# Reshaping a minibinder against ArsR

The surface covered by this binder was a patch of helices, strands and loops on ArsR, a bacterial regulatory protein. It mixed polar and charged side chains with a few hydrophobic ones.

The target sequence: MKKVLVYQLISEIFKTLAHPLRIQILMMLSEKERCVCELLNEIGVEQSNLSQHLRILKKQGIIDSRKDGQKMFYRINLPSVLNLVSDAKKTLNDQAKGHEELYKTIKNI

The starting 70-residue minibinder: GNSKKYSKKEAKKIKKQLKELKKENDDDTIFMILGLAPYSGSPKLVRKFIDFLKEDPDLEDVAKEAEKML

This is the structural model for those sequences.
Amino acid sequence: MKKVLVYQLISEIFKTLAHPLRIQILMMLSEKERCVCELLNEIGVEQSNLSQHLRILKKQGIIDSRKDGQKMFYRINLPSVLNLVSDAKKTLNDQAKGHEELYKTIKNI
Amino acid sequence: GNSKKYSKKEAKKIKKQLKELKKENDDDTIFMILGLAPYSGSPKLVRKFIDFLKEDPDLEDVAKEAEKML
Repeated sequence: MKKVLVYQLISEIFKTLAHPLRIQILMMLSEKERCVCELLNEIGVEQSNLSQHLRILKKQGIIDSRKDGQKMFYRINLPSVLNLVSDAKKTLNDQAKGHEELYKTIKNI
Repeated sequence: GNSKKYSKKEAKKIKKQLKELKKENDDDTIFMILGLAPYSGSPKLVRKFIDFLKEDPDLEDVAKEAEKML
């Protein structure tokens, strides 16, 4: 019973990470806390799209927000999520060792 | 690209999001969306967007809050 709940919770974390735009948001926030205006400008998607992804990340508790004046700032709330992204990159690298061309592409990221 | 501009299609999507967020009492997400308005288009387009929100009586308070962020 308890193991099944933990598997479900783990699955929900991976589902939350399963979008390239959400990975990009996390990478930008790993460098520093950012206002939502910076995220919109750098990512270059429509506001409704960005807003939906930020809400998804915040509902899972991965990022958090704070108000400062009339601006909303976002930060990583669960730094361990960055380790999951890093380990996913290691997994891609391991897969690519049998495919040298793919391996070269991954390491340049 | 013009992905930041308030097209009529994007404005409708945002209005729909705001109505749903009000029903769910997600004030932080509403605040975040409104904080993007000055960065999502020209001042003329942002004013038109705010006026578009005011057409819906359920969003008059949201539109007033958006004006404060300009």

Every structure and binding outcome here was predicted by computer, and none was measured. Each mutant was compared with the parent, the best design up to that point. Substitutions always refer to the binder.

## Q17E and M69L

Gln17, in helix 1, hydrogen-bonded to the backbone of target Ser48, while Met69, in helix 4, rested on target Gln70. After both substitutions, the binder was predicted to bind more loosely, and the parent stayed. No reliable binding pose emerged to show why.

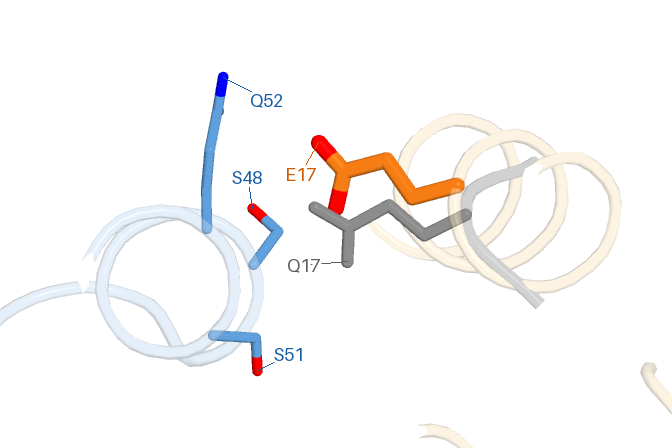
Q17E overlaid on the parent's pose near target Ser48, Ser51 and Gln52, with the old side chain gray, the new one orange and target residues blue. The close-ups each come from a single predicted structure, whose polar contacts are dashed; the text follows the consensus of the predictions, so the two can differ.

## Q17E, L21V and S40N

Gln17 lay against target Ser48, Leu21 leaned on target Arg55, and Ser40, in helix 2, hydrogen-bonded to target Gln47. Swapping in all three gave a stronger predicted binder, which became the parent.

Glu17 hydrogen-bonded to target Ser51 and formed a salt bridge with Arg55. The binder's Glu20 also paired with that arginine, while its Asp26 switched from Arg55 to target Lys58. Val21 and Asn40 kept their predecessors' partners. Better charge pairing may have helped, but Q17E had also appeared in the previous mutant and could not take sole credit.

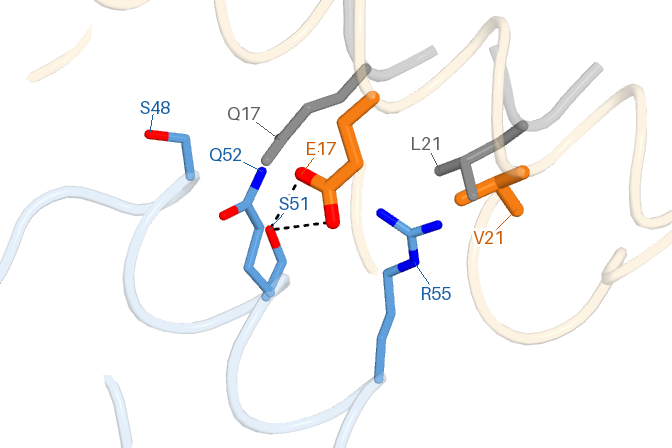
Q17E and L21V with target Ser48, Ser51, Gln52 and Arg55.

## A37L

Ala37, in helix 2, had no lasting contact with the target. The predicted call on A37L was better, and it was kept. Leu37 only grazed target Gln47, so its extra bulk may instead have improved the binder's own packing.

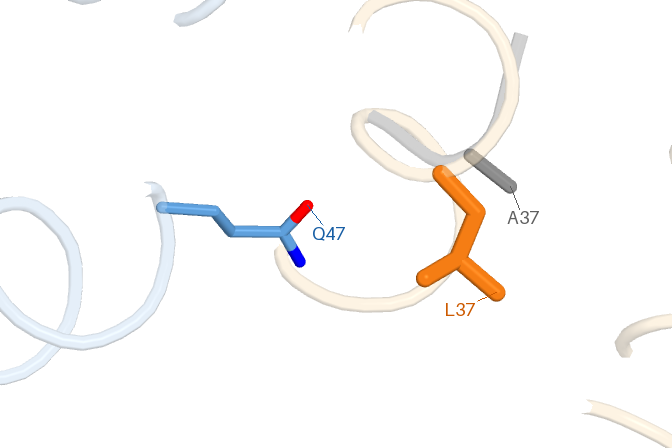
A37L beside target Gln47.

## K12E, S42Q and V46L

Lys12 in helix 1, Ser42 in a loop and Val46 in helix 3 all lay off the interface. With these substitutions, the modelled interface was plausibly more stable, and all three were carried forward.

None of the new residues engaged the target. Elsewhere, binder Glu17 added a hydrogen bond to the backbone of target Gln52, and binder Asn40 lost its bond to target Gln47. Any benefit was presumably indirect.

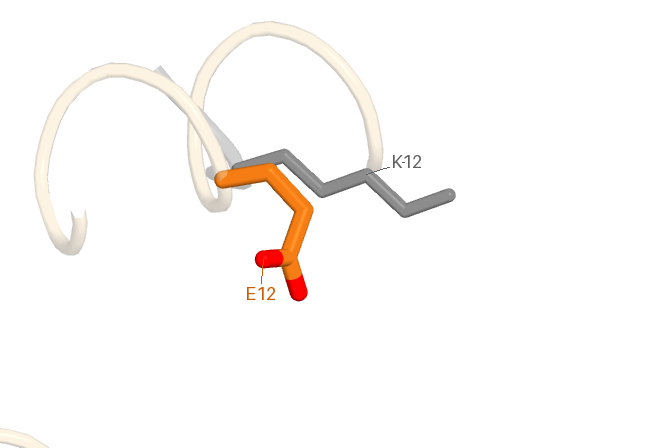
K12E, with no target residue close enough to draw.

## E17L and Y39S

Glu17 bonded to target Ser51, Gln52 and Arg55, and Tyr39, in helix 2, lay against target Cys37. The sequence containing E17L and Y39S was predicted to bind far more loosely and was dropped.

Leu17 still touched Ser51 and Arg55, but its hydrocarbon side chain offered neither hydrogen bonds nor a salt bridge. The small Ser39 lost hold of the target. Either loss could have driven the result.

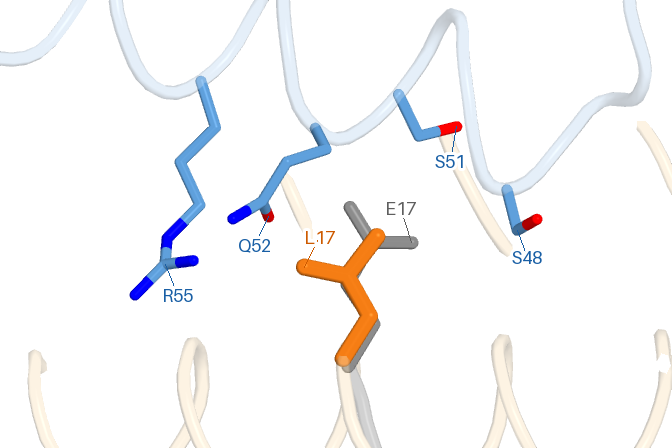
E17L among target Ser48, Ser51, Gln52 and Arg55.

## K23E

Lys23, in helix 1, had no regular target partner. What K23E did, basically, was leave predicted binding about as it was, so the parent stayed. Glu23 found no partner either, which probably explained why the charge reversal mattered so little.

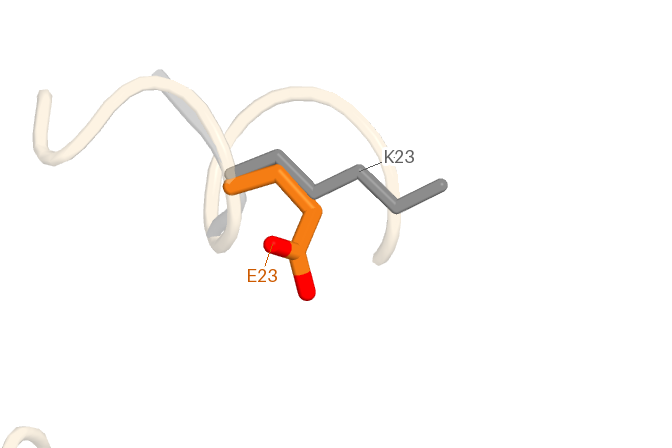
K23E, with no target residue in range.

## E65F and M69S

In helix 4, Glu65 formed a salt bridge with target Lys67, and Met69 brushed target Gln70. After E65F and M69S, the binder was expected to bind far more loosely, and both were discarded. The pose became uncertain. Phenylalanine cannot form a salt bridge and serine offers little packing surface, so either may have loosened this helix's grip.

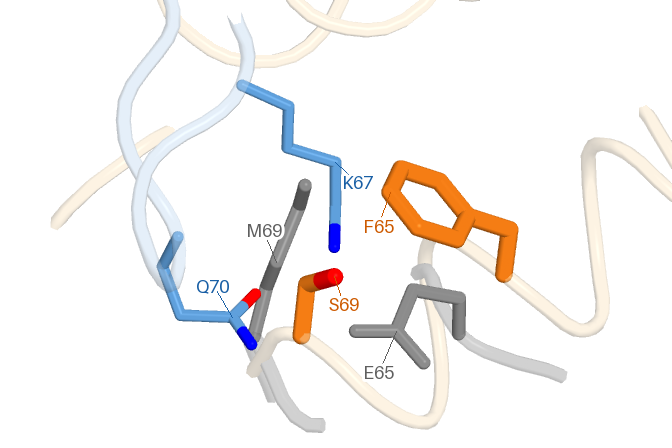
E65F and M69S overlaid on the parent's pose, with target Lys67 and Gln70.

## A63V and M69L

Ala63, also in helix 4, made no persistent target contact, and Met69 only skimmed target Gln70. Swapping in valine and leucine gave a stronger predicted binder, the new parent.

Leu69 settled against Gln70, while Val63 stayed off the interface. Snugger packing may have helped, though M69L had also been in the first mutant, which was predicted to be weaker, so any benefit seemed to depend on its company.

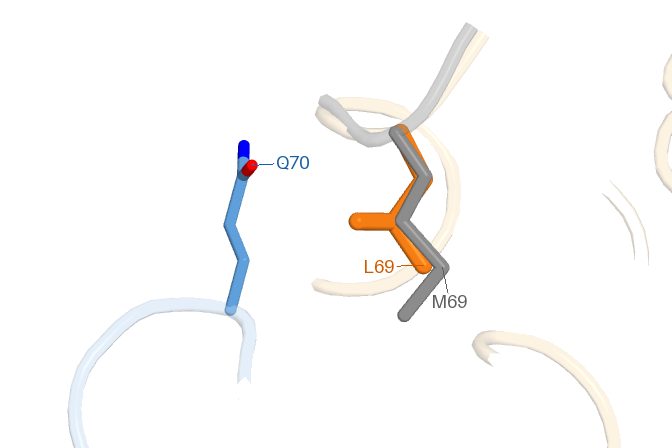
M69L against target Gln70.

## E20Y

Glu20, in helix 1, formed a salt bridge with target Arg55. The predicted call on E20Y was worse, and it was rejected.

Tyr20 hydrogen-bonded to target Lys59, but its neutral side chain could not replace the bridge, and binder Glu24 lost its own bridge to Arg55 too. This single substitution suggested that acidic partners for the arginine were worth more than the new hydrogen bond.

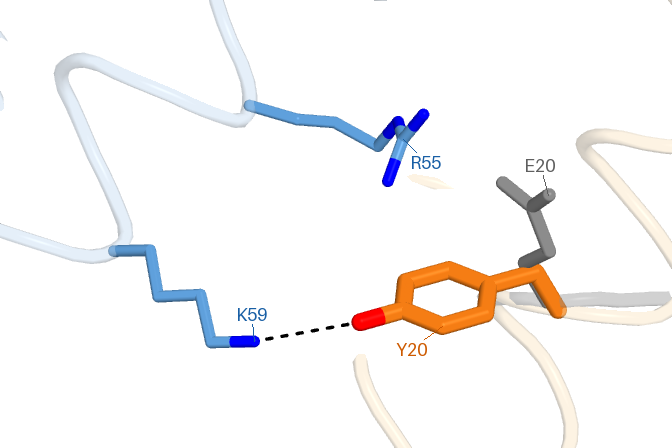
E20Y near target Arg55 and Lys59.

## K8E, N25G and D58E

Lys8 in helix 1 and the loop residues Asn25 and Asp58 had no stable target contacts. After these substitutions, the modelled interface was plausibly far less stable, and the parent stayed. No dependable pose was found, and the old contacts offered no explanation.

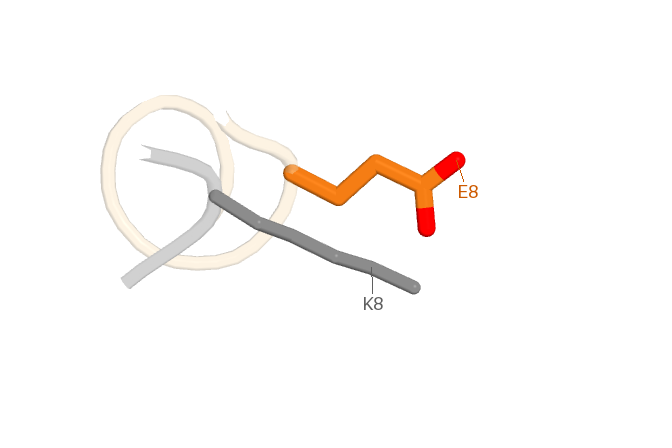
K8E, with no target residue near enough to show.

## N25G, K44E and D58E

Like Asn25 and Asp58, Lys44 in helix 3 sat off the interface. The sequence containing this trio was predicted to bind far more loosely and was set aside. The new residues did not engage the target, yet binder Tyr39 lost its contacts with target Cys37 and Asn41, hinting at an indirect disturbance of that edge.

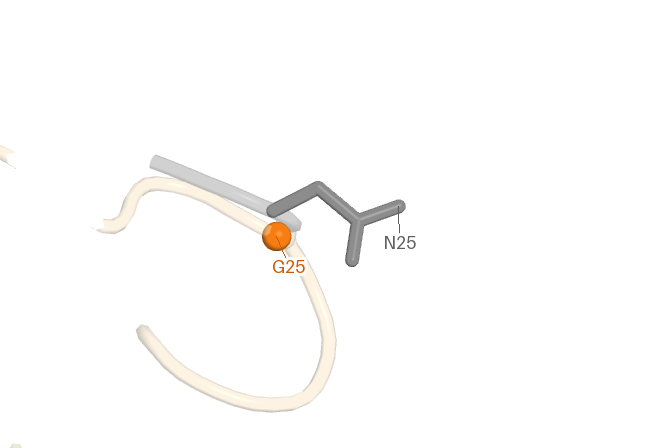
N25G, with no target residue close enough to draw.

## V21A and L69M

Val21 rested on target Arg55, and Leu69 on target Gln70. What this pair did, basically, was reduce predicted binding, so neither was kept.

Met69 still lay against Gln70, but Ala21 scarcely reached Arg55. Salt bridges from binder Glu17 to Arg55 and binder Asp26 to target Lys58 vanished, although binder Asp28 picked up Lys58. Valine's bulk may have held the arginine in place, but the two substitutions were not separated.

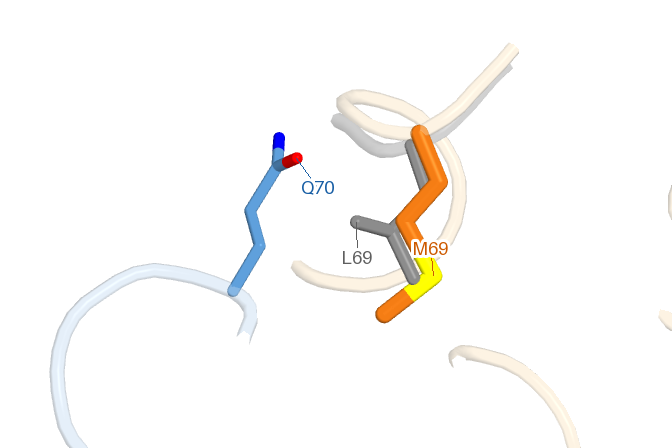
L69M beside target Gln70.

## P43M, K44E and D61E

Pro43 and Lys44 in helix 3 and Asp61 in helix 4 had no lasting target contacts. After all three substitutions, the binder was predicted to bind about as before, and the parent stayed. The replacements also remained off the interface.

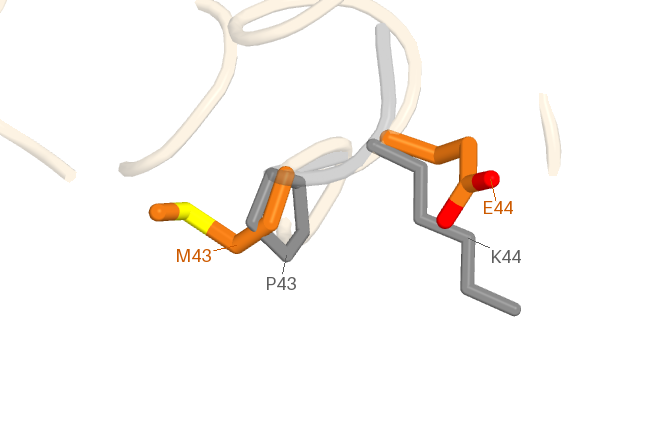
P43M and K44E, with no target residue in range.

## K19I and K44E

Neither Lys19, in helix 1, nor Lys44 engaged the target. Swapping in isoleucine and glutamate left a roughly equal predicted binder, which was not adopted. Neither gained a partner, and K44E again seemed tolerable.

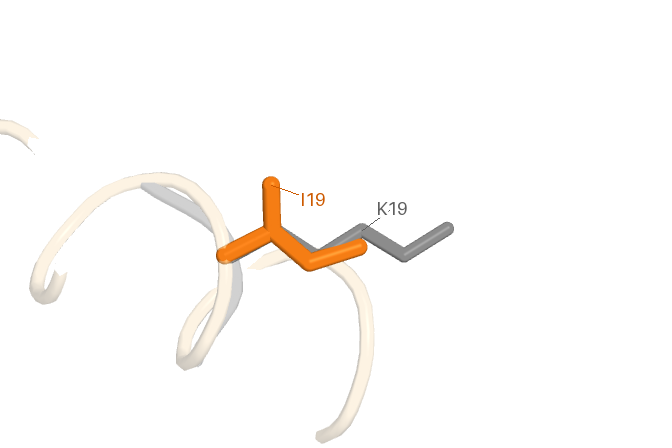
K19I, with no target residue near enough to show.

## K16E and D58E

Lys16, in helix 1, and Asp58 both lacked a regular target partner. The predicted call was no real difference, so the parent stayed. Neither glutamate engaged the target, and D58E seemed harmless in this company.

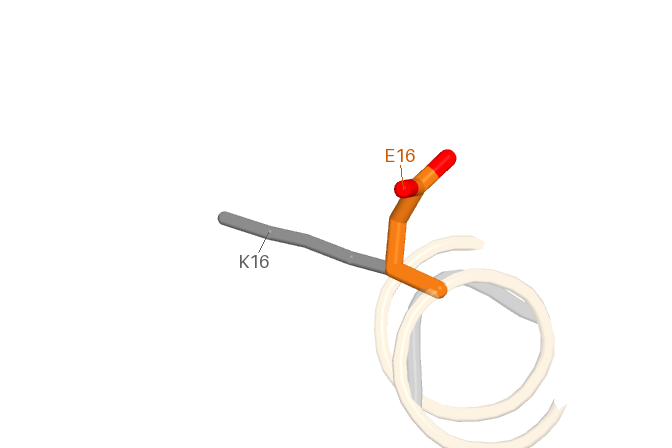
K16E, with no target residue close enough to draw.

## E10V, E17K and D26E

Glu10, in helix 1, hydrogen-bonded to target Ser48 and the backbone of Gln47 and Ser48, despite sitting near the like-charged target Glu46. Glu17 bridged to target Arg55, and the loop residue Asp26 to target Lys58. After these substitutions, the modelled interface was plausibly far less stable, and they were rejected.

No trustworthy pose remained. Valine's side chain cannot hydrogen-bond, and Lys17 would have put a positive charge by Arg55; both were possible causes.

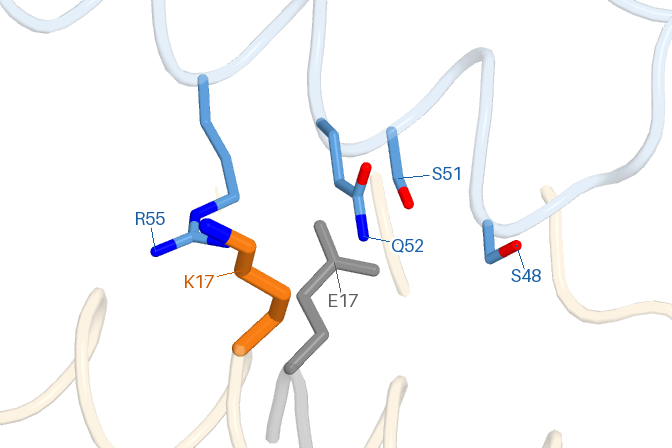
E17K overlaid on the parent's pose, with target Ser48, Ser51, Gln52 and Arg55.

## K13R, E20L and E24V

Along helix 1, Lys13 touched target Ser48, Glu20 paired with target Arg55, and Glu24 paired with both Arg55 and target Lys59. The sequence containing these substitutions was predicted to bind far more loosely and was dropped. Its pose was unresolved, but removing two acids opposite a basic patch was a likely cause, consistent with E20Y.

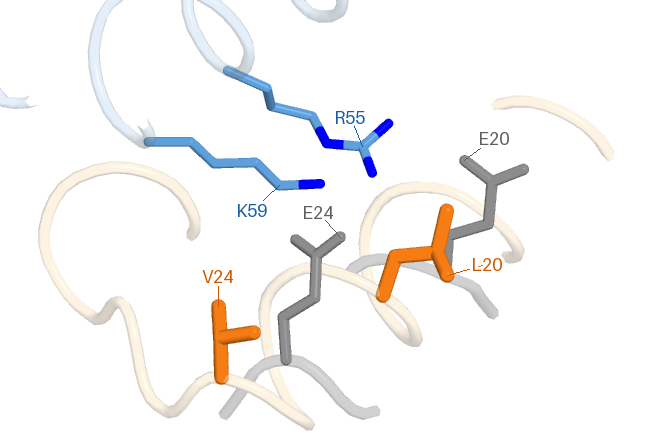
E24V and E20L overlaid on the parent's pose, with target Arg55 and Lys59.

## N25G

Asn25, between helices 1 and 2, had no persistent target contact. What N25G did alone, basically, was leave predicted binding about as it was, and the parent stayed. Gly25 also remained off the interface. The earlier large losses involving it therefore probably came from accompanying substitutions or their combination.

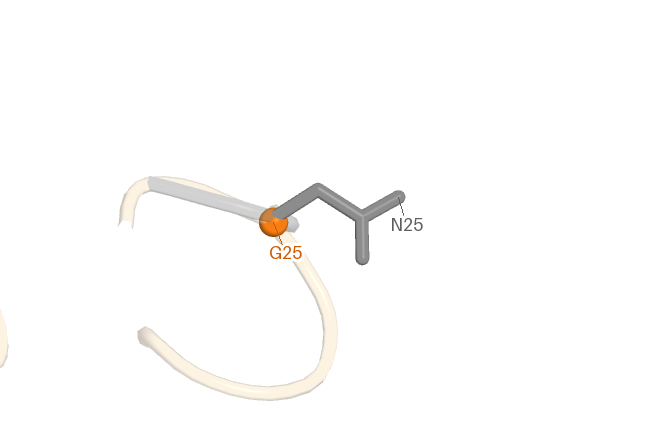
N25G, with no target residue in range.

## E10R, F31Y and M32S

Glu10 bonded to target Gln47 and Ser48. In helix 2, Phe31 lay across target Lys67, Gln70 and Met72, while Met32 nestled among target Val36, Ser51, Met72 and Tyr74. After these substitutions, the binder was expected to bind far more loosely, and they were discarded.

No credible pose emerged. Serine could have left a hydrophobic hollow unfilled, and arginine, though opposite in charge to target Glu46, could not accept hydrogen bonds as glutamate does. Neither explanation was tested alone.

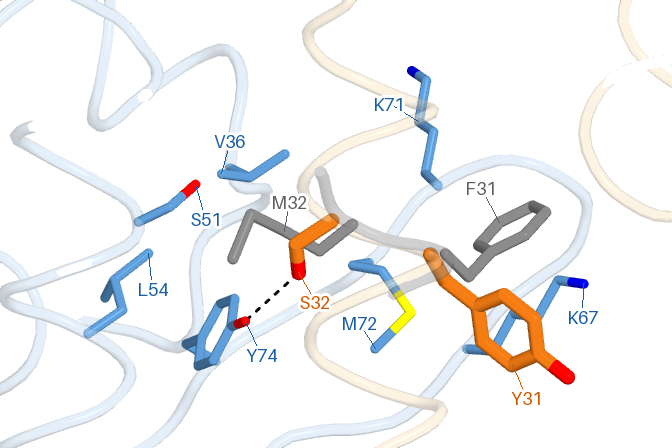
M32S and F31Y with target Val36, Ser51, Leu54, Lys67, Lys71, Met72 and Tyr74.

## What this target wants

The best design combined K12E, Q17E, L21V, A37L, S40N, S42Q, V46L, A63V and M69L. It was predicted to bind far better than the start, with a well-defined interface.

The final sequence: GNSKKYSKKEAEKIKKELKEVKKENDDDTIFMILGLLPYNGQPKLLRKFIDFLKEDPDLEDVVKEAEKLL

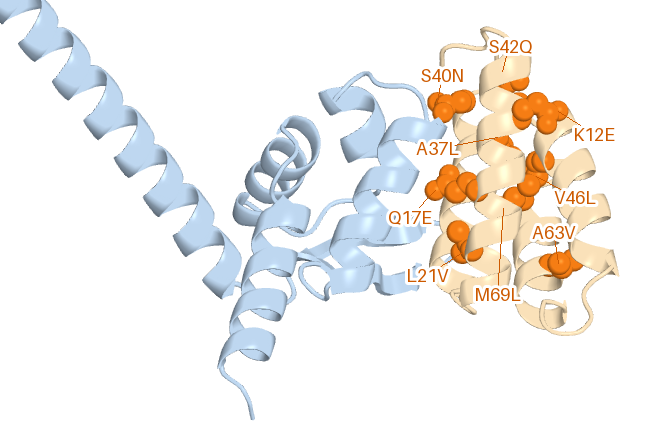
The final complex, with the target pale blue, the binder pale orange and side chains differing from the start as orange spheres.

The predictions favored acidic binder residues facing the target's basic ones: Glu17, Glu20 and Glu24 around Arg55, Glu24 also at Lys59, Asp26 at Lys58, and Glu65 at Lys67. They also favored keeping a hydrogen-bond acceptor at binder position 10, by target Gln47 and Ser48.

For packing, the favored design used Val21 against target Arg55, Phe31, Met32 and Leu36 over the region around target Val36 and Met72, Tyr39 at target Cys37 and Asn41, and Leu69 on target Gln70. Most of these preferences rested on grouped substitutions or modelled contacts alone.

The predictions argued against neutralizing or reversing the acids around Arg55, shrinking the packing residues, or assuming that individually tolerable changes away from the interface would stay harmless together.